# Designing a minibinder against an Oceanobacillus leucine-rich repeat protein

The target is a leucine-rich repeat domain-containing protein from Oceanobacillus jeddahense, and the sequence used may be a single domain of it.

Target sequence: MDENEISDVTPLSNLENLQWLHLDENAISDITPLSNLKNLEILFLNNNAISDLDSLTDLENLWQLGLDDNLIEDITPLKELSLMDMYIRLNGNKFNDDDTINYLRNSGAIVDYDPEERNWEEDETETLAPDEEETEDPGKPE

Starting binder sequence: QISEYQIEEFVELFAEELRERAPNVSEEKMKEYEDALREVLNGEGLSEEERKKKRRRFMEILREILQ

Folding the sequences together gives this model.
């Protein structure tokens, strides 16, 4: 169910025995229907349009979570997950929250996140004005 | 509920993502990663304790690859 322009995942909401769900490269923004799938262990949602993660907080069996290239601004809901021995992909989003990233890692998760790979839309203003009052910021991505 | 086809489909997806993240991973280490993942995904008939041990082994291999 990847690459098929799926936007509505409501049909999945009653499949309570699902353990593995691959929905990469679709057009999903509302993942509320997934909140009842308590048996999910592997959830790939890379390359969608997701911004709200509150629906994931009750998925206690997750240990593989792919959220690369979405529209996430607030990752603090991920602190509610069972983080020991979990792998999370979070590149290409819209958040800048090192404290939460550190919390997740200190709780035992592998968090695949590189702040140099943030969504370039967040960095547009930093690259357009070389004469800006931001002084020397030589380490910042453009 | 989970077939051999579904297991191999997910093994391939994990491998593709790993090659993207760690393009220099050796063929030998990639095989170790894939085999460990197959053991986690093919957990039918295992106790919860055995499933946790296999998952931990897989995560250990992943940590070695990712540093």
């Amino acid at each position: 169910m990847d690459e098929n322009e799926i936007s509505d995942v409501t049909p999945l909401s009653n499949l309570e025995n699902l353990q593995w769900l691959h929905l990469d490269e679709n057009a999903i923004s509302d993942i509320t229907p997934l909140s009842n799938l308590k048996n999910l262990e592997i959830l790939f949602l890379n390359n969608n349009a997701i911004s709200d993660l509150d629906s994931l907080t009750d998925l206690e069996n997750l240990w593989q979570l792919g959220l690369d290239d979405n529209l996430i601004e607030d990752i603090t809901p991920l602190k509610e997950l069972s983080l020991m021995d979990m792998y999370i992909r979070l590149n290409g989003n819209k958040f800048n929250d090192d404290d939460t990233i550190n919390y997740l890692r200190n709780s035992g998760a592998i968090v695949d996140y590189d702040p140099e790979e943030r969504n370039w839309e967040e960095d547009e203003t930093e690259t357009l004005a070389p004469d800006e009052e931001e002084t020397e910021d030589p380490g910042k991505p453009e | 509920q989970i077939s051999e086809y579904q297991i191999e489909e997910f093994v391939e997806l994990f491998a593709e993502e790993l090659r993207e993240r760690a393009p220099n991973v050796s063929e030998e280490k990639m095989k170790e990663y894939e085999d460990a993942l197959r053991e986690v995904l093919n957990g039918e008939g295992l106790s919860e304790e055995e499933r946790k041990k296999k998952r931990r082994r897989f995560m250990e291999i992943l940590r070695e690859i990712l540093q």

The site lies mainly on the target's strands, which present the aromatic rings of Trp20, His22, Phe44 and Tyr87 alongside Ile42, Gln64, Arg89, Ile110 and Asp112. Neighboring loops add Trp63, Asp24 and Asp85.

The binder has 67 residues and three helices. At the start, helix 1 runs from target Trp20 across Phe44 to Arg89 and Asp112, helix 2 meets target Trp20 and Trp63, and helix 3 covers target Trp63, Asp85, Tyr87 and Ile110.

All structures and binding outcomes here are computed, and none is measured. Each design makes substitutions in the template, the best binder so far, and is compared with it.

## Design 1: Phe14→Tyr + Glu17→Trp

The predicted verdict on Phe14→Tyr + Glu17→Trp is greatly reduced binding. Both positions are in helix 1. Tyr14 still rests on target Ile42 and Phe44 and now hydrogen-bonds to Gln64. Trp17 lies against target Phe44, Tyr87 and Arg89, giving up the glutamate's salt bridge to Arg89. Binder Arg63 also loses its polar links to the target, so the added bulk may be unsettling helix 3.

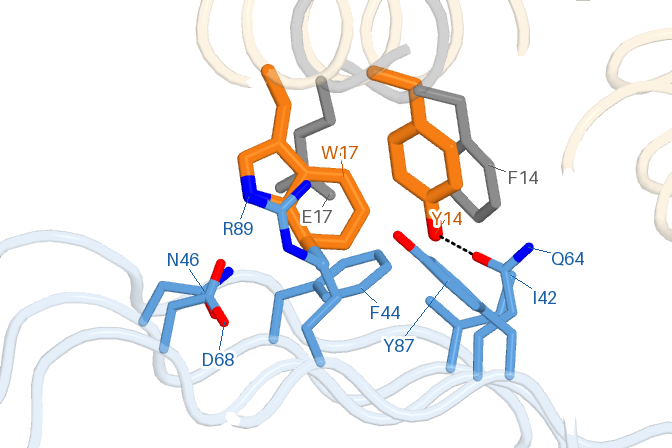
Phe14→Tyr and Glu17→Trp near target Phe44, Gln64 and Arg89, with old side chains gray, new ones orange and target residues blue. In every panel, a dashed line is a polar contact in that particular model; the text counts only contacts that most of the models share.

## Design 2: Met59→Phe

Met59→Phe vs. the template: stronger in the prediction. In helix 3, the phenylalanine touches the same target residues as the methionine: Trp63, Asp85, Met86, Tyr87 and Ile110. Binder Phe14 additionally reaches target Trp63. A rigid ring probably fills this largely hydrophobic patch better than a flexible chain. This design becomes the template.

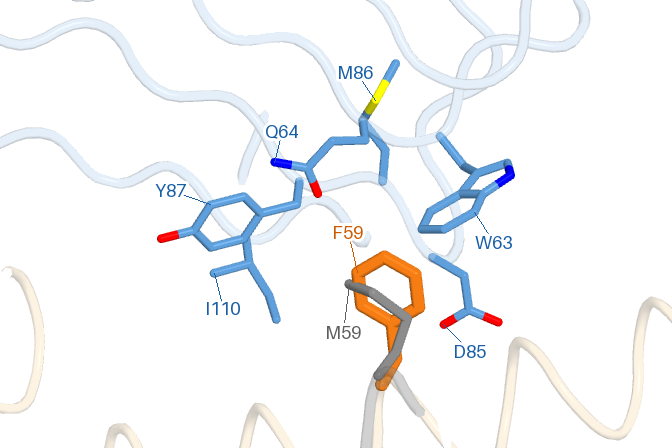
Met59→Phe among target Trp63, Asp85, Met86, Tyr87 and Ile110.

## Design 3: Glu39→Ala

Predicted affinity for the Glu39→Ala variant stays about the same. Neither side chain at this helix 2 position makes lasting contact with the target, which likely explains why the charge is dispensable. The template keeps Glu39.

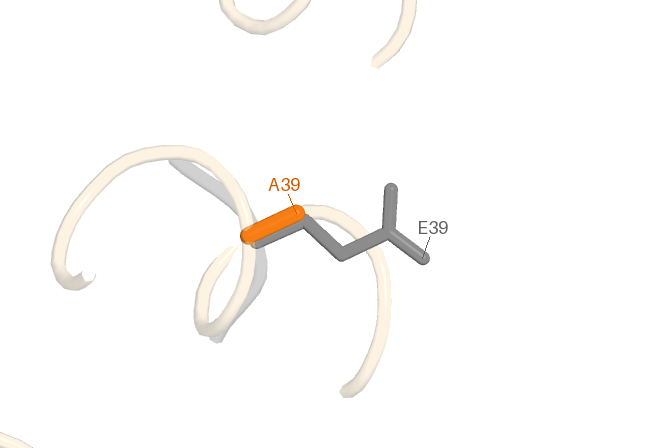
Glu39→Ala, with no target residue near enough to draw.

## Design 4: Ile2→Val + Leu62→Tyr

Should Ile2→Val + Leu62→Tyr be made, recognition of the target is expected to deteriorate. Val2, in the N-terminal loop, remains on target Trp20. Tyr62, in helix 3, keeps the leucine's contacts with target Tyr87 and Ile110 and adds a hydrogen bond to Tyr87, while binder Glu17 leaves target Phe44. The new bond does not bring a net gain, and the cost cannot be assigned to either substitution.

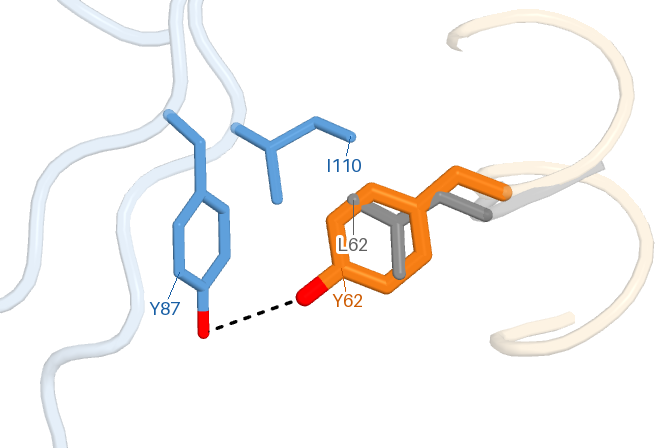
Leu62→Tyr beside target Tyr87 and Ile110.

## Design 5: Phe14→Leu + Arg21→Tyr

The computed effect of Phe14→Leu + Arg21→Tyr on binding is strongly negative, and no reliable bound arrangement emerges. In the template, Phe14 spans target Ile42, Phe44, Trp63 and Gln64, and Arg21, further along helix 1, forms a salt bridge with target Asp112. Losing a central ring and a charge pair together may be too much.

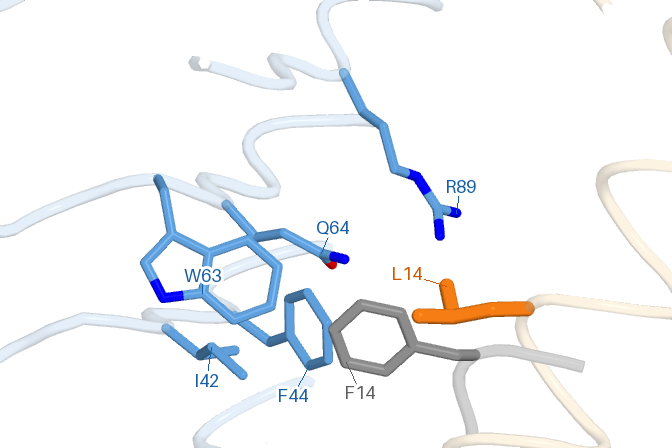
Phe14→Leu near target Ile42, Phe44, Trp63 and Gln64.

## Design 6: Ile2→Leu + Leu13→Asn

For the Ile2→Leu + Leu13→Asn variant, modelled binding deteriorates sharply. Leu2 stays on target Trp20, but Asn13 in helix 1 loses the leucine's contact with target His22. The binder shifts, with its Ile7 leaving target Trp20 and its Phe14 leaving target Ile42 and Trp63. The small polar residue in place of a hydrophobic contact is the likelier cause, though it is not tested alone.

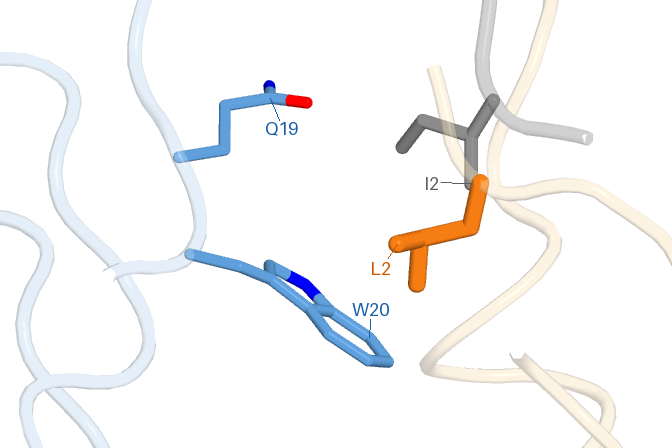
Ile2→Leu beside target Gln19 and Trp20.

## Design 7: Ile7→Val + Leu18→Lys

The verdict on Ile7→Val + Leu18→Lys is much weaker predicted binding. Val7 preserves the contact with target Trp20. Leu18 has no stable target partner, and the lysine only grazes target Tyr87. Binder Phe14 and Glu17 lose target Trp63 and Phe44, respectively. Leu18 may support helix 1 from within the binder, a role poorly suited to a charge.

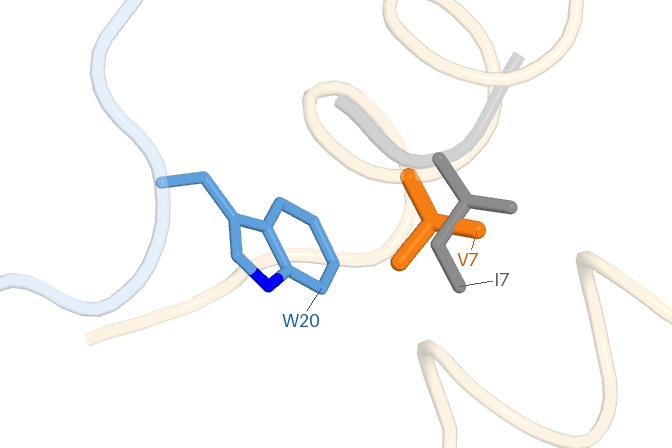
Ile7→Val beside target Trp20.

## Design 8: Leu37→Phe + Phe58→Leu

Leu37→Phe + Phe58→Leu vs. the template: predicted to be far weaker. Leu37 in helix 2 only brushes target Trp63, whereas Phe37 presses against it and Ile42. Leu58 in helix 3 still meets target Trp63, but the binder shifts and its Phe14 loses that residue. Moving a ring from helix 3 to helix 2 seems to spoil the fit around this tryptophan.

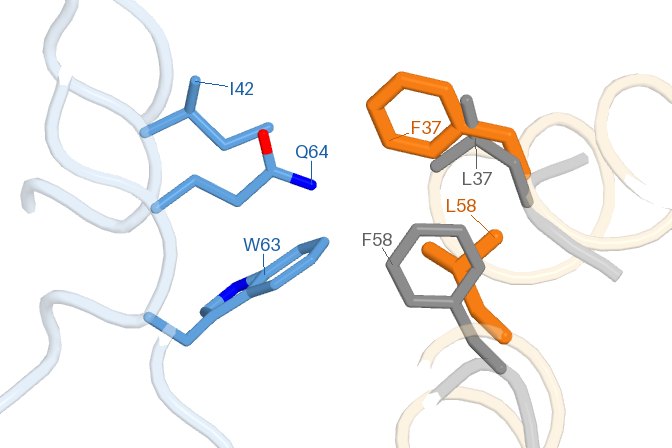
Leu37→Phe and Phe58→Leu near target Ile42, Trp63 and Gln64.

## Design 9: Leu13→Ala + Phe14→Trp + Arg51→Gln + Leu66→Met

Predicted affinity for the Leu13→Ala + Phe14→Trp + Arg51→Gln + Leu66→Met variant falls steeply, with no dependable placement on the target. The substitutions shorten the side chain on target His22, enlarge the one over Phe44, remove the charge paired with Glu41 and alter a contact with Ile110. Any of these could contribute.

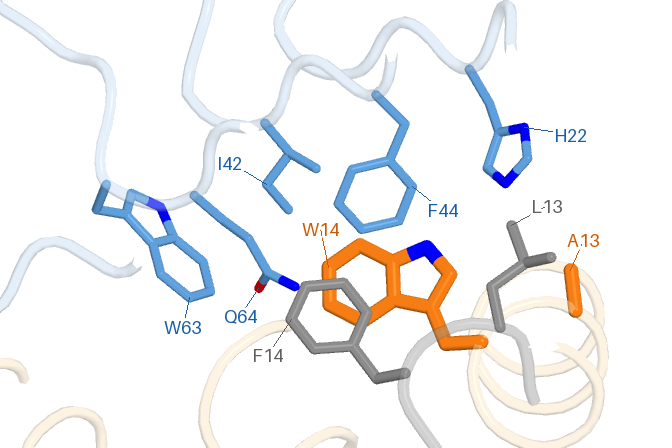
Leu13→Ala and Phe14→Trp near target His22, Ile42, Phe44 and Trp63.

## Design 10: Arg21→Pro + Arg55→Ala + Arg56→Ser + Leu62→Phe

Should Arg21→Pro + Arg55→Ala + Arg56→Ser + Leu62→Phe be made, recognition is predicted to deteriorate severely, leaving the bound position uncertain. In the template, Arg21 and Arg56 pair with target Asp112 and Asp85, Arg55 lies along target Trp63, and Leu62 meets target Tyr87 and Ile110. Stripping positive charge probably suits this acidic target badly, and proline may also distort helix 1.

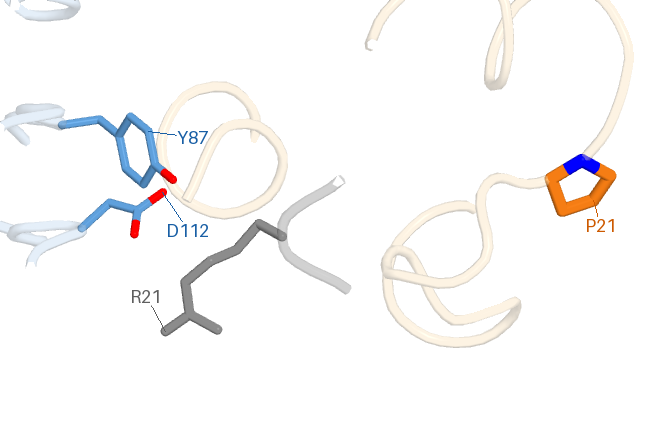
Arg21→Pro near target Tyr87 and Asp112, with the variant laid onto the template's pose.

## Design 11: Ile7→Phe + Leu13→Arg + Leu18→Phe + Leu41→Lys

The predicted effect of Ile7→Phe + Leu13→Arg + Leu18→Phe + Leu41→Lys is strongly negative, and no convincing complex forms. Charges replace the leucine on target His22 and the helix 2 leucine that touches target Trp20 and Trp63. Rings replace Ile7, also on target Trp20, and Leu18. Buried charge and crowding are both plausible causes.

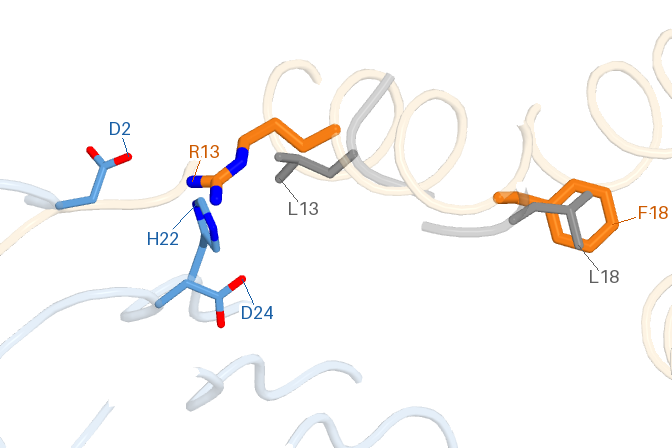
Leu13→Arg and Leu18→Phe with target Asp2, His22 and Asp24, the variant laid onto the template's pose.

## Design 12: Ile2→Pro + Ile7→Val

For the Ile2→Pro + Ile7→Val variant, predicted binding improves. Both positions touch target Trp20 before and after, so the contacts do not explain the gain. Proline may stiffen the loop and sit well against the indole ring. Val7 is tolerated here, which casts suspicion on Lys18 in design 7. This design becomes the template.

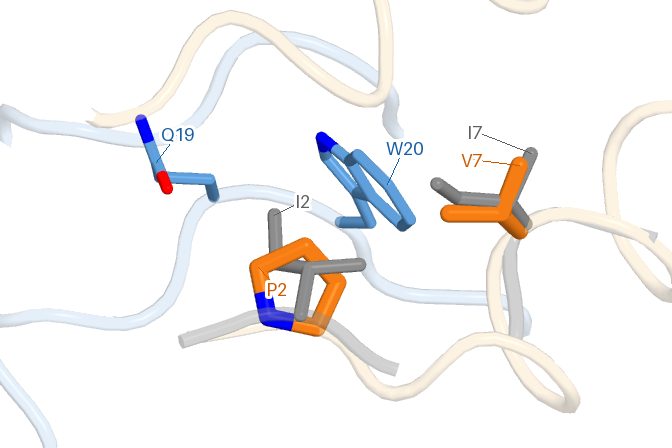
Ile2→Pro and Ile7→Val beside target Gln19 and Trp20.

## Design 13: Gln6→Val + Phe10→Trp + Arg21→Leu + Phe59→Ile

The computed verdict on Gln6→Val + Phe10→Trp + Arg21→Leu + Phe59→Ile is greatly reduced binding. Val6 settles onto target Trp20, which the glutamine only skims, and Trp10 adds target Leu21 to the phenylalanine's contacts. However, Leu21 of the binder loses the arginine's hydrogen bond to target Tyr87 and scarcely reaches Asp112, while Ile59 loses target Met86 and Tyr87. Binder Glu20's salt bridge to target Arg89 also goes. These losses appear to outweigh the gains near target Trp20.

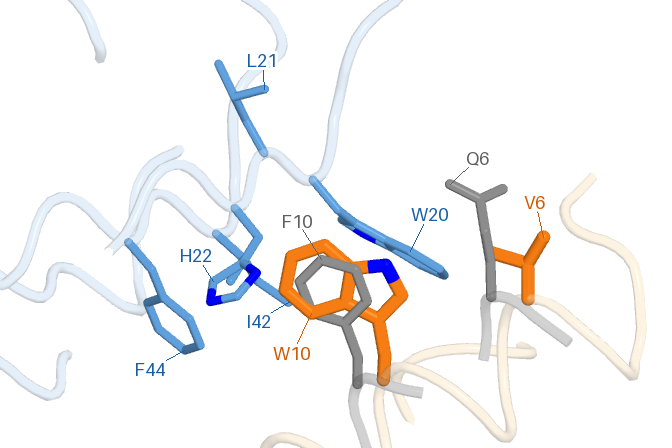
Gln6→Val and Phe10→Trp near target Trp20, Leu21, His22, Ile42 and Phe44.

## Design 14: Phe14→Ile + Phe58→Trp

Phe14→Ile + Phe58→Trp vs. the template: weaker in the model. Ile14 retains target Phe44 but gives up Ile42, Trp63 and Gln64. Trp58 extends from target Trp63 to Gln64 and Tyr87, while binder Phe59 loses target Trp63 and Tyr87. The larger ring seems to make up only partly for the smaller residue in helix 1.

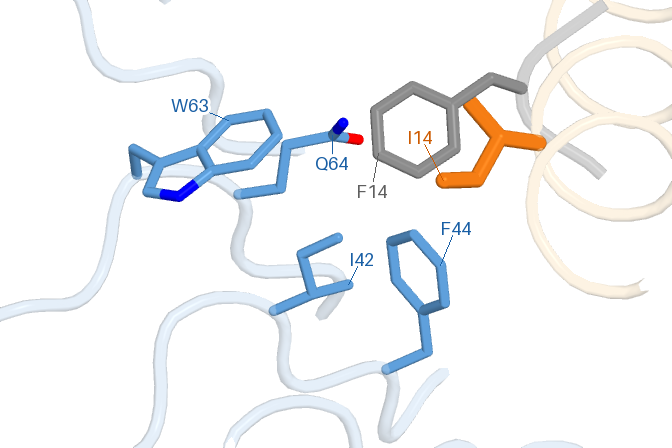
Phe14→Ile near target Ile42, Phe44, Trp63 and Gln64.

## Design 15: Phe58→Trp

Predicted affinity for the Phe58→Trp variant is essentially unchanged. With Phe14 present, Trp58 contacts only target Trp63, as the phenylalanine does. Nearby gains and losses appear to cancel: binder Leu37 gains target Trp63, for example, while binder Phe59 loses it and Tyr87. The comparison points to Phe14→Ile as the cost in design 14. The template stays.

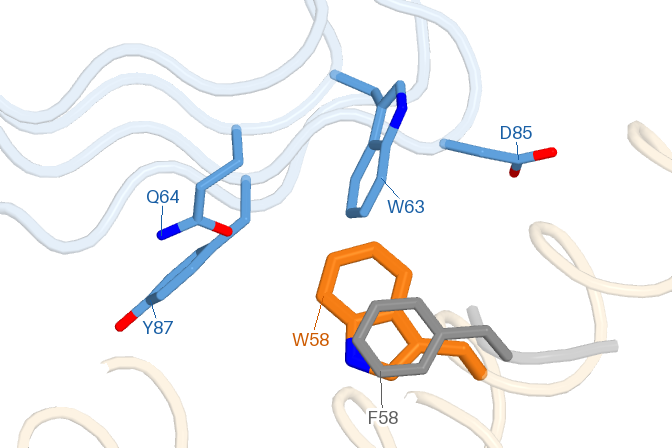
Phe58→Trp near target Trp63, Gln64, Asp85 and Tyr87.

## Design 16: Phe10→Trp + Phe14→Ile + Glu17→Met + Phe58→Trp

Should Phe10→Trp + Phe14→Ile + Glu17→Met + Phe58→Trp be made, recognition of the target is expected to improve. Trp10 covers target Trp20, His22, Ile42 and Phe44 and newly reaches Leu21. Ile14 and Met17 both rest on target Phe44, and Trp58 spans target Trp63, Gln64 and Tyr87. Met17 gives up the salt bridge to target Arg89 but also removes a negative charge close to target Asp24.

Only Trp10 and Met17 distinguish this from design 14, so one or both account for the turnaround. Plausibly, the larger rings on either side compensate for the smaller Ile14. All four substitutions enter the template.

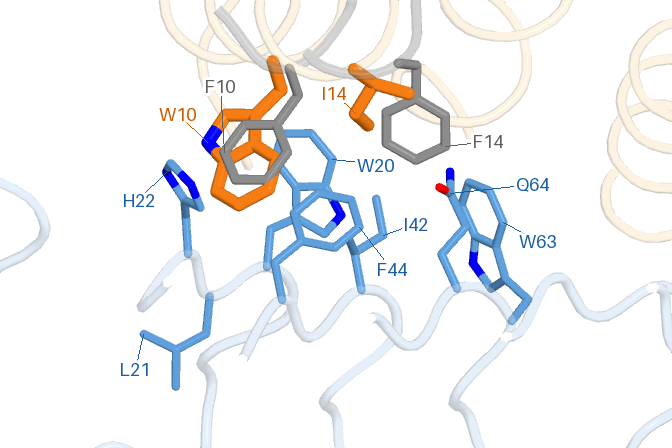
Phe10→Trp and Phe14→Ile near target Trp20, His22, Ile42, Phe44 and Trp63.

## Design 17: Leu37→Val

The modelled effect of Leu37→Val on binding is neutral. The shorter valine no longer reaches target Trp63, and binder Arg55 picks up target Asp85. The lost contact is probably minor, since other binder residues surround that tryptophan. The template keeps Leu37.

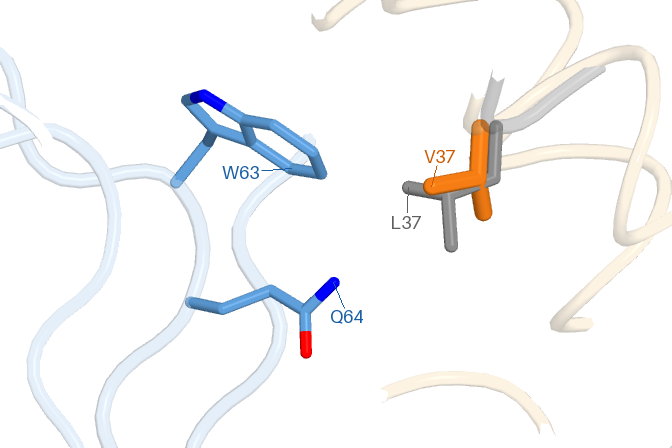
Leu37→Val near target Trp63 and Gln64.

## Design 18: Leu13→Phe + Arg21→Gln + Glu44→Gly + Leu66→Ile

For the Leu13→Phe + Arg21→Gln + Glu44→Gly + Leu66→Ile variant, computed binding deteriorates greatly. Phe13 keeps target His22 and Phe44, Ile66 adds target Ile110 to Tyr87, and Gly44 loses only a glancing loop contact with target Gln19. Gln21 lies against target Arg89 and forfeits the salt bridge to Asp112. That is the clearest loss, although it is not isolated.

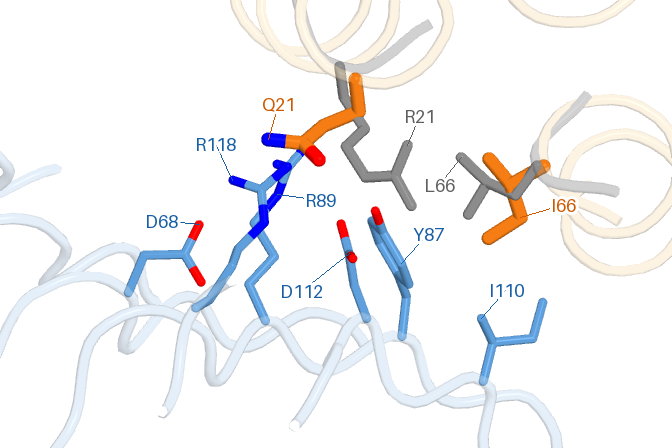
Arg21→Gln and Leu66→Ile near target Tyr87, Arg89, Ile110 and Asp112.

## Design 19: Leu62→Phe

The predicted verdict on Leu62→Phe is reduced binding. The ring meets target Tyr87 and Ile110, as the leucine does, but its helix 3 neighbors lose contacts: Trp58 with target Tyr87, Phe59 with target Ala109, and Arg55 with the backbone of target Met84. An aromatic residue seems too bulky here, which also fits Tyr62 in design 4. The template keeps Leu62.

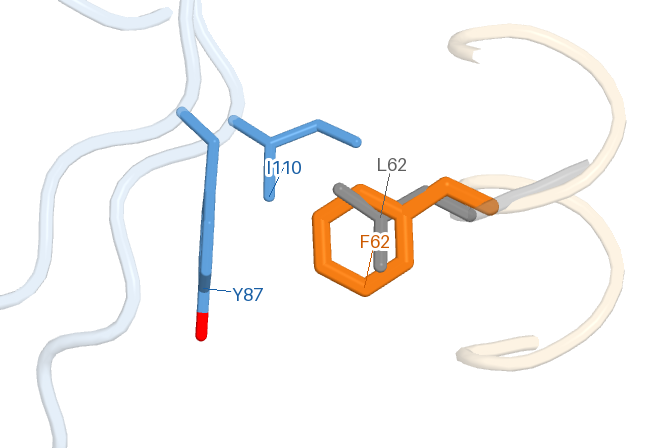
Leu62→Phe beside target Tyr87 and Ile110.

## The best design

Design 16 is the best overall, with a confidently modelled interface and far better predicted binding than the start. It carries Ile2→Pro + Ile7→Val + Phe10→Trp + Phe14→Ile + Glu17→Met + Phe58→Trp + Met59→Phe.

Final binder sequence: QPSEYQVEEWVELIAEMLRERAPNVSEEKMKEYEDALREVLNGEGLSEEERKKKRRRWFEILREILQ

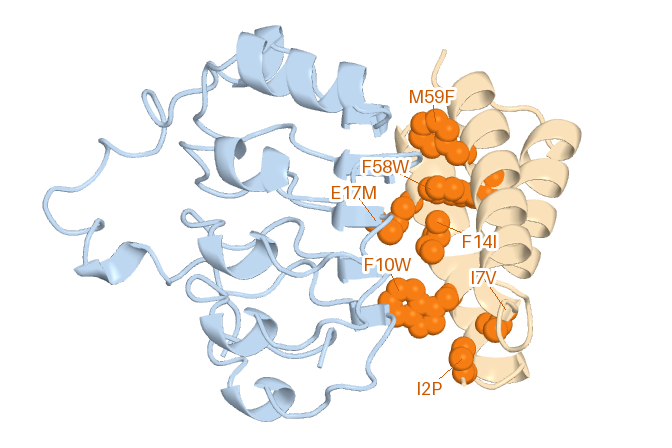
The final complex, with the target pale blue, the binder pale orange and side chains that differ from the start as orange spheres.

## What this target wants

The predictions favor hydrophobic coverage of the target's exposed rings. Compact binder residues Pro2 and Val7 suit target Trp20, with Leu41 bridging to target Trp63. Along helix 1, Trp10, Leu13, Ile14 and Met17 cover the strands around target His22 and Phe44. Size matters in combination: Ile14 is favored alongside Trp10, Met17 and Trp58, but not with Trp58 alone.

In helix 3, the predictions favor aromatics at binder positions 58 and 59, over the region from target Trp63 to Ile110, and leucine at 62. Phe59 is the only gain shown by a single substitution. Binder Arg21 and Arg56 supply positive charge opposite target Asp112 and Asp85. Every design that replaces Arg21, Leu13 or Leu18 fares much worse, though always with other substitutions present.

The predictions argue against polar or charged residues at binder positions 13, 18 and 41, against a ring at 62, and against giving up those arginines. Positions 37 and 39 tolerate valine and alanine, respectively, without predicted benefit.